# Editing a minibinder against a cupin mannose-6-phosphate isomerase

The target was a cupin-superfamily mannose-6-phosphate isomerase from a Chloroflexota bacterium.

Target sequence: MVTEQAVEQMPFSMKTPLLSAGNSFKHLADTSDLWMHVKVYAEGGENALHAHTTEDHAFVVLEGQATFYAGDGSTTVVGKNEGMMIPKGALYNFQSSGEGNLVMLRVGTGTEGNPYKKIGKDDRIGPDGNALPGHDPANKTGAIPGVPVPGKFFAADAPD

Starting binder: DVLHIDPDLGYVYAPARIYDPDDPDDSIYLAVYDINDLDGDPVYLGIGAENIDDYIRRYLRRR

Predicted starting complex, target first:
Amino acid sequence: MVTEQAVEQMPFSMKTPLLSAGNSFKHLADTSDLWMHVKVYAEGGENALHAHTTEDHAFVVLEGQATFYAGDGSTTVVGKNEGMMIPKGALYNFQSSGEGNLVMLRVGTGTEGNPYKKIGKDDRIGPDGNALPGHDPANKTGAIPGVPVPGKFFAADAPD
Amino acid sequence: DVLHIDPDLGYVYAPARIYDPDDPDDSIYLAVYDINDLDGDPVYLGIGAENIDDYIRRYLRRR
């Protein structure tokens, strides 16, 4: 018969604190193939231009506005209810460019965005094609420390 | 790894190694738990290249 390990649906809530500075993420759900988290930016963006060599990542803007930068120097403004697909190998980074917090759903293949199932180091490369791990100071050029605003939430009416 | 508790805000903080759990220099996130919901998923705050103790003093416990 079916064991206790039967595959089940995974409901999740996107409720998460808003910020007065920096950025955050909160894990939502995952499988062996996919992960989901909600990202919040009070300002800026924390990553240099980079690509994921083995993973596709997708972004959906839920609040605010993001400007995405491509390897050729072009930009794309992505606002509420719009999205950006970053296929494996595509150079990108982004900045919050609207008023208030930027809030995005981020979904990806593999494990890079899954804080519970990382098996090894991330697969990021920089524009020169060399390894550029996410925690490398050369990648985190725009990082600003995150500061939650007590009592202020994205999706404040959602369950915790 | 050092836990830090802020009873006034009701948070528990722990360093998080998101990119390489075996690399002590991968401490660029701080996991923030609600003290009343320690079983829940934390919010991961970016802290840049700051030392975690200095970050907590400067940005979260400004007393």

All structures and binding effects described here were computed, and none was measured.

## Round 1: Y44L, G46Y, Y55M

These replacements were predicted to impair binding. In the parent, the starting design, Tyr44 and Gly46 sat on strand 4 and made backbone hydrogen bonds to the target, the former to Phe25 and the latter to Asn23 and Gly146. The binder's helical Tyr55 hydrogen-bonded to the backbone of target Gly146. The variant could not be placed reliably, so the cause stayed uncertain.

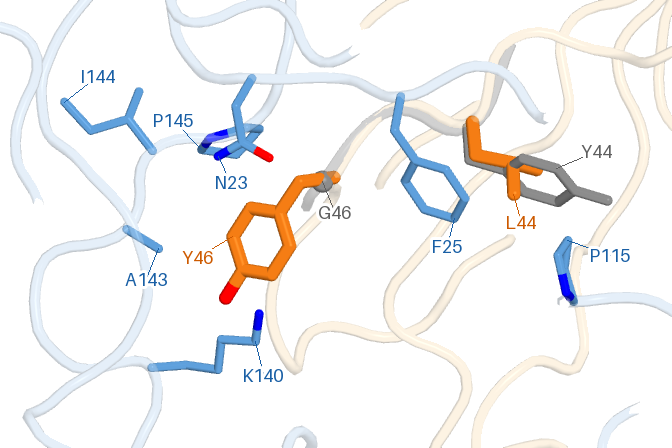
G46Y and Y44L near target Asn23, Phe25 and Pro115, with old side chains gray, new ones orange and target residues blue. The close-ups each come from a single predicted structure, whose polar contacts are dashed; some don't hold up in repeat predictions, and the text doesn't count them.

## Round 2: Y29R, I47V, E50Y

With this trio, the modelled interface deteriorated. On binder strand 3, Tyr29 had rested against target Phe25, whereas Arg29 put a positive charge near target Lys140, probably trading aromatic contact for repulsion. Binder position 47 remained peripheral, and the loop's new Tyr50 leaned on target Pro145. The parent stayed.

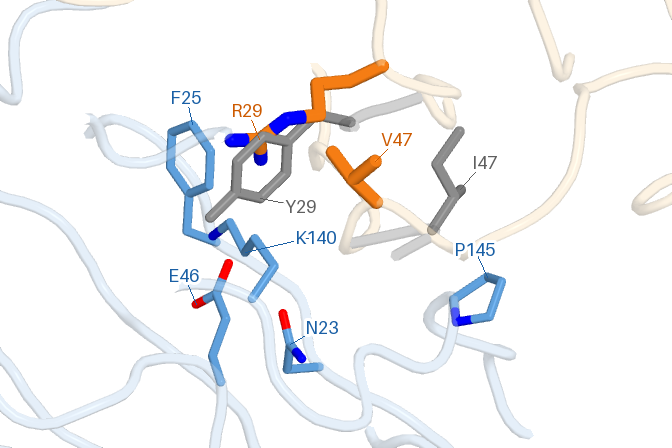
Y29R and I47V with target Phe25, Lys140 and Pro145.

## Round 3: L45R, E50R, Y55F

This set was expected to hurt badly, and it was dropped. Leu45 on binder strand 4 had nestled against target Gly146 and Pro148, a nonpolar surface likely to suit arginine poorly. Phenylalanine at binder position 55 also lacked tyrosine's hydrogen-bonding hydroxyl. Without a dependable binding arrangement, neither explanation could be checked.

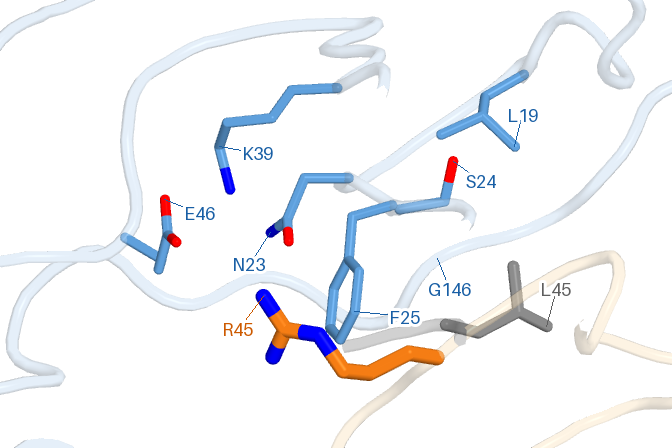
L45R laid onto the parent's pose, near target Leu19, Ser24 and Gly146.

## Round 4: I18V, D39S, Y44N

Predicted binding fell sharply with these replacements, and the parent was kept. The binder's loop residue Ile18 and strand residue Tyr44 had both covered target Phe25 and Pro115, while Asp39 had no steady partner. Shrinking both may have left that patch too bare, though the variant's placement was too uncertain to tell.

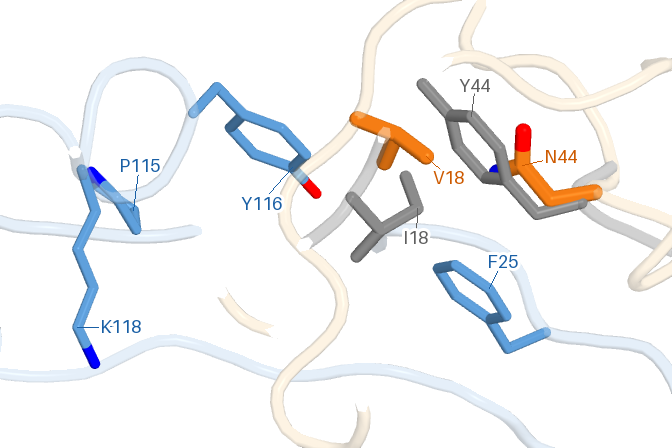
Y44N and I18V beside target Phe25, Pro115 and Tyr116.

## Round 5: L9K, Y19S, L45E

The modelled interface deteriorated severely with this combination, which was discarded. In the binder, Leu9 had touched target Pro150, Tyr19 had met target His135, and Leu45 had lain against target Gly146 and Pro148. Putting charges beside those prolines was a plausible cost, but no trustworthy complex emerged.

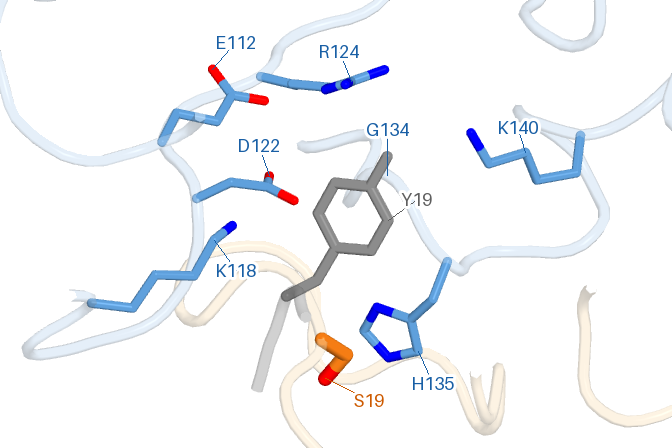
Y19S laid onto the parent's pose, near target Lys118, Arg124 and His135.

## Round 6: L9A, Y44N, G46N

These replacements were predicted to improve binding greatly, and the variant became the parent. Both binder asparagines preserved strand 4's backbone hydrogen bonds and added to them: Asn44 bonded to the backbone of target Phe25, and Asn46 to target Asn23. Small amides probably suited the polar groups exposed along the target's strand.

Binder Ala9 still reached target Pro150. As the pose shifted, binder Tyr11 met target Pro17 and binder Tyr19 gained a backbone hydrogen bond with target Pro115. Y44N had also been part of round 4's predicted loss, so the credit belonged to the combination.

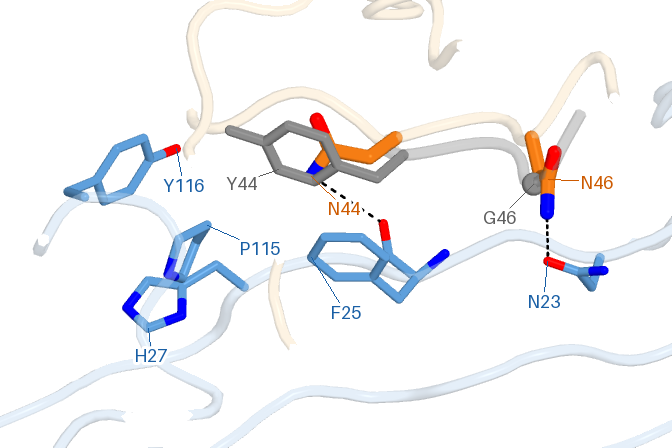
G46N and Y44N alongside target Asn23, Phe25 and His27.

## Round 7: A9E, R17D, Y29F

This trio was expected to hurt and was not kept. The binder's Glu9 and Phe29 maintained contact with target Pro150 and Phe25, respectively, and its loop residue Asp17 gained a salt bridge to target Lys118. Binder Tyr19 did slip away from target Tyr116 and Lys117, but the contacts offered no clear explanation.

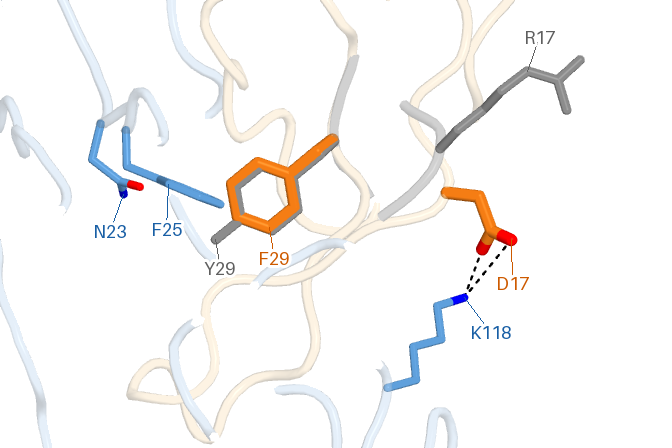
Y29F and R17D with target Asn23, Phe25 and Lys118.

## Round 8: D22Y, P24K, D37H

These loop replacements left predicted binding about the same, so the parent stayed. Binder Asp22 had formed a salt bridge with target Lys39 while sitting near the like-charged target Glu46. Tyr22 gave up both and touched target Glu112, perhaps an even trade. Binder Lys24 lost the proline's contact with target His135, while binder His37 remained against target Asp160.

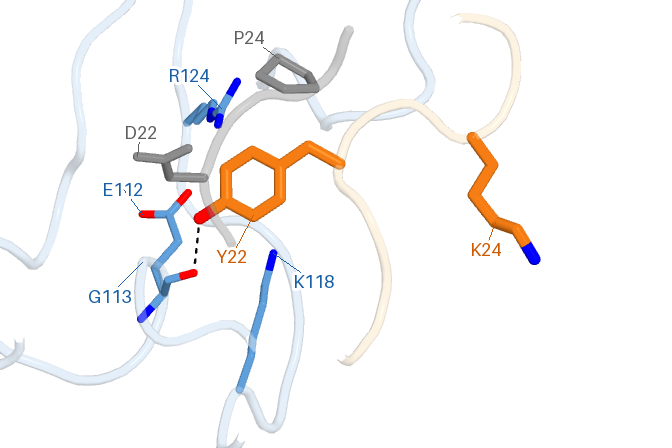
D22Y and P24K near target Glu112, Lys118 and Arg124, with the old binder laid onto the new pose.

## Round 9: Y19S, P24H, D41E

The modelled interface improved with these loop replacements, and all were carried into a new parent. Binder Ser19 kept the backbone hydrogen bond with target Pro115, which needed no aromatic ring. Binder His24 settled against target Asn139 and Thr141, where proline had touched His135.

Binder Glu41, longer than aspartate, turned glancing contacts into firmer ones with target Lys26, His27 and Tyr116, hydrogen-bonding to the last. Binder Asp26 also gained contact with target Lys140. Better reach by polar side chains may have helped, although no replacement was tested alone.

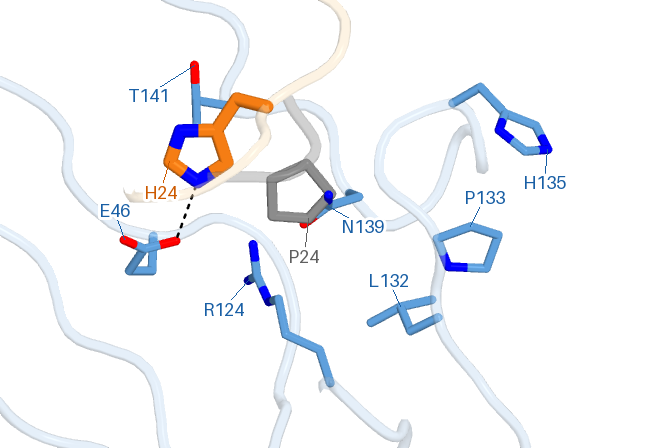
P24H among target His135, Asn139 and Thr141.

## Round 10: D25E, P42L, E50I

This set was predicted to impair binding severely and was dropped. In the binder's loops, Asp25 had touched target His135, Glu50 had touched target Pro145, and Pro42 had only grazed the target. Losing proline's rigidity just before strand 4 might have mattered, but the variant had no reliable placement to inspect.

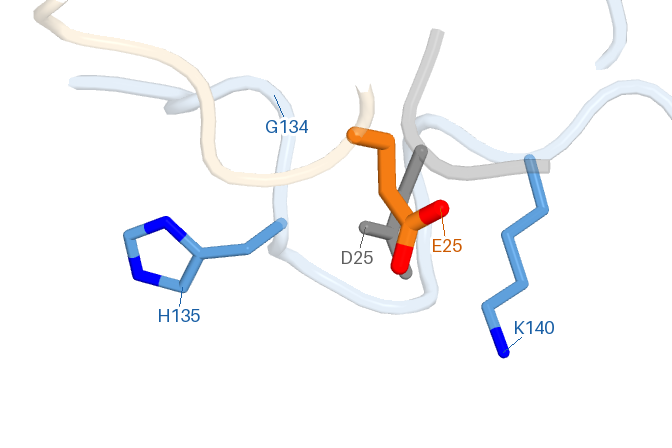
D25E laid onto the parent's pose, near target Gly134, His135 and Lys140.

## Round 11: R17H, D25S, D26F

Together these replacements were expected to hurt, and the parent stayed. Binder Asp26 had lain against target Lys140 and hydrogen-bonded to target Thr141 and Gly142. Phe26 could not make those side-chain bonds and moved toward target Phe25 and Pro115, while binder Ile18 lost contact with target Phe25. These losses apparently outweighed binder His17's contact with target Tyr116 and binder Ser25's hydrogen bond to target Lys118.

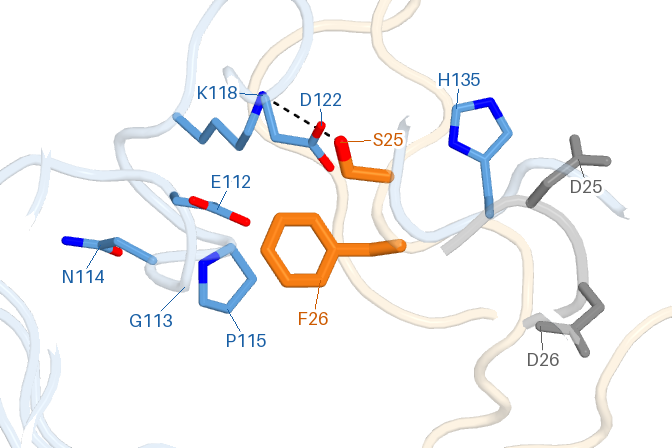
D26F and D25S near target Pro115, Lys118 and His135, with the old binder laid onto the new pose.

## Round 12: E41R, I47F, Y55W

The modelled interface deteriorated sharply with this trio, which was discarded. Binder Arg41 lost the glutamate's hydrogen bond to target Tyr116 and its contacts with target Lys26 and His27. Binder Phe47 reached target Lys140, and binder Trp55 hydrogen-bonded to the backbone of target Pro145 instead of Gly146. The pose shifted, suggesting that the bulkier residues did not fit the parent's arrangement.

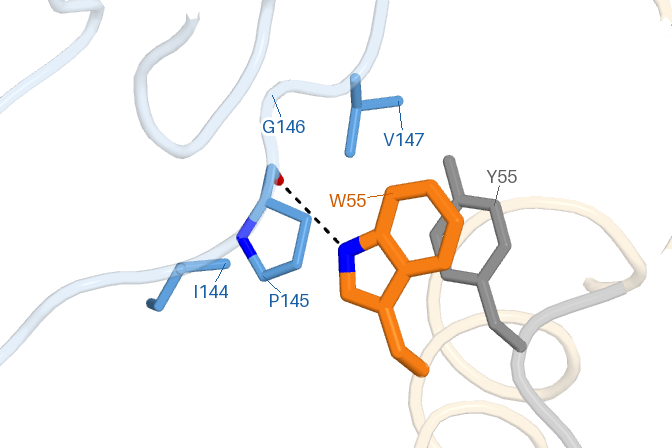
Y55W beside target Ile144, Pro145, Gly146 and Val147.

## Round 13: P21A, Y29K, Y59A

These replacements were expected to hurt considerably and were not kept. The binder's loop residue Pro21 had fitted against target Phe25, His37 and Gly113, and its Tyr29 against Phe25. Neither successor held a steady contact. On the binder's helix, Ala59 merely brushed target Val147, where tyrosine had covered both Pro145 and Val147. Lost nonpolar contact was the likely cost.

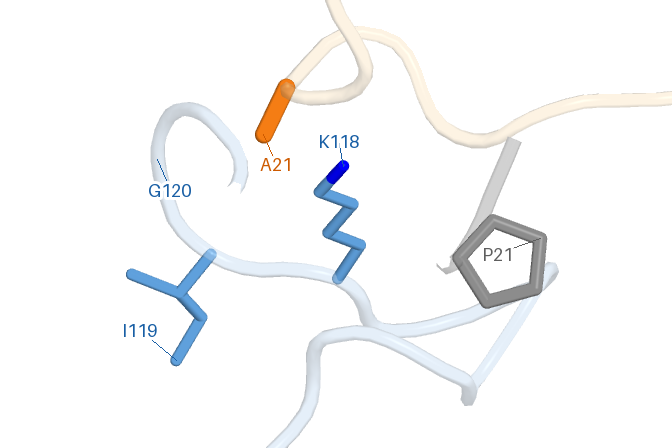
P21A near target Lys118, Ile119 and Gly120, with the old binder laid onto the new pose.

## Round 14: D20E, D37A, I47L

This combination was predicted to impair binding, leaving the parent in place. The backbone of binder Asp20 had hydrogen-bonded to target Lys118, but in a shifted pose Glu20 sat near the like-charged target Asp122. Binder Ala37 removed a possible repulsion with target Asp160, evidently too little to compensate. Binder Leu47 remained marginal, like the isoleucine before it.

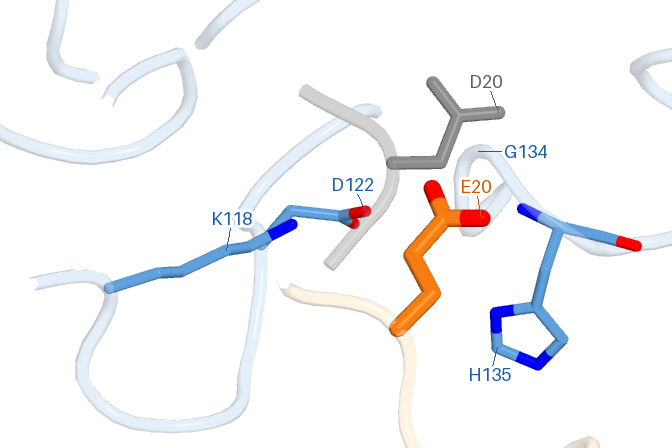
D20E near target Lys118 and Asp122, with the old binder laid onto the new pose.

## Round 15: H24D, N44Y, N46G

A large drop in predicted binding followed these replacements, and they were dropped. Restoring the binder's original Tyr44 and Gly46 removed the asparagines' extra hydrogen bonds and the backbone link to target Gly146. That supported the value of the asparagine pair, but binder Asp24 also lost histidine's contacts with target Asn139 and Thr141, so the effects could not be separated.

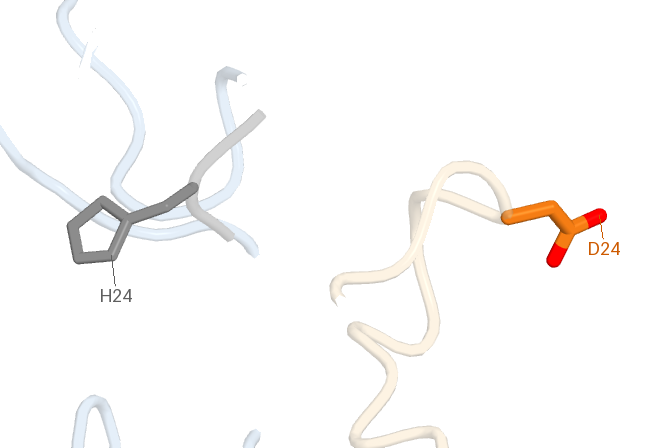
H24D with the old binder laid onto the new pose and no target residue close enough to draw.

## Round 16: A9P, L45F, Y59M

The modelled interface deteriorated greatly with this set, and the parent stayed. Binder Pro9 lost touch with target Pro150, and binder Met59 moved from target Pro145 toward Pro148. Binder Phe45 added contacts with target Leu19 and Ser24, yet binder Ile18 left target Pro115 and Tyr116, and binder Asp26 left target Lys140. The larger ring may have disturbed the overall fit.

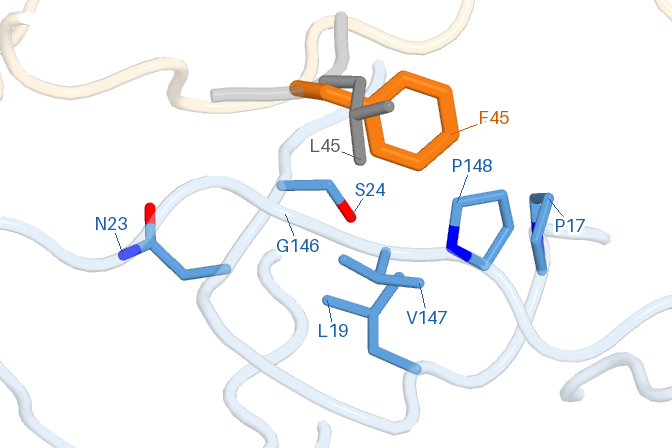
L45F among target Leu19, Ser24, Gly146 and Pro148.

## What this target wants

The best design came from round 9 and carried L9A, Y19S, P24H, D41E, Y44N and G46N. Its interface was modelled with confidence and predicted to be far better than the starting one.

Final binder: DVLHIDPDAGYVYAPARISDPDDHDDSIYLAVYDINDLDGEPVNLNIGAENIDDYIRRYLRRR

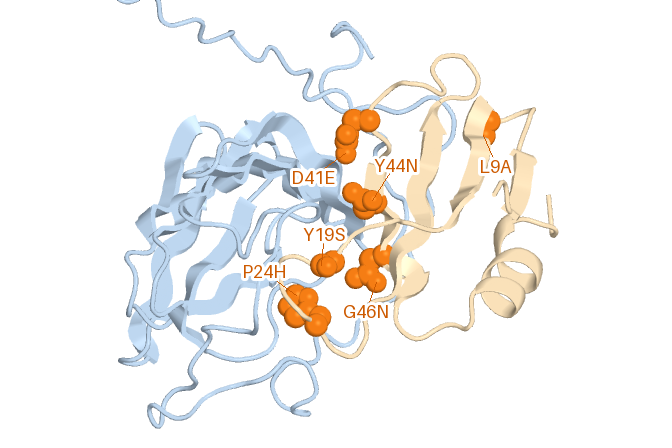
The final complex, with the target pale blue, the binder pale orange and side chains that differ from the start as orange spheres.

Because replacements always came in groups, preferences at single positions remained inferences. The predictions favored a binder strand hydrogen-bonded to target Asn23, Phe25 and Gly146, with small amides at binder positions 44 and 46 and a medium-sized nonpolar leucine at 45.

They also favored nonpolar cover: binder Ile18, Pro21 and Tyr29 around target Phe25, binder Tyr11 against target Pro17 and Pro148, and binder Tyr55 and Tyr59 over target Pro145. Alanine sufficed at binder position 9.

In the binder's loops, the preferred side chains were polar: Ser19 beside target Pro115, His24 against target Asn139 and Thr141, Asp26 at target Lys140 through Gly142, and Glu41 reaching target Tyr116.

Changes to avoid, judging by the predictions, included charge or extra bulk at binder position 45, positive charge at 29 or 41, and loss of the tyrosines at 55 and 59. A new salt bridge or aromatic contact was no guarantee of predicted improvement when established contacts slipped elsewhere.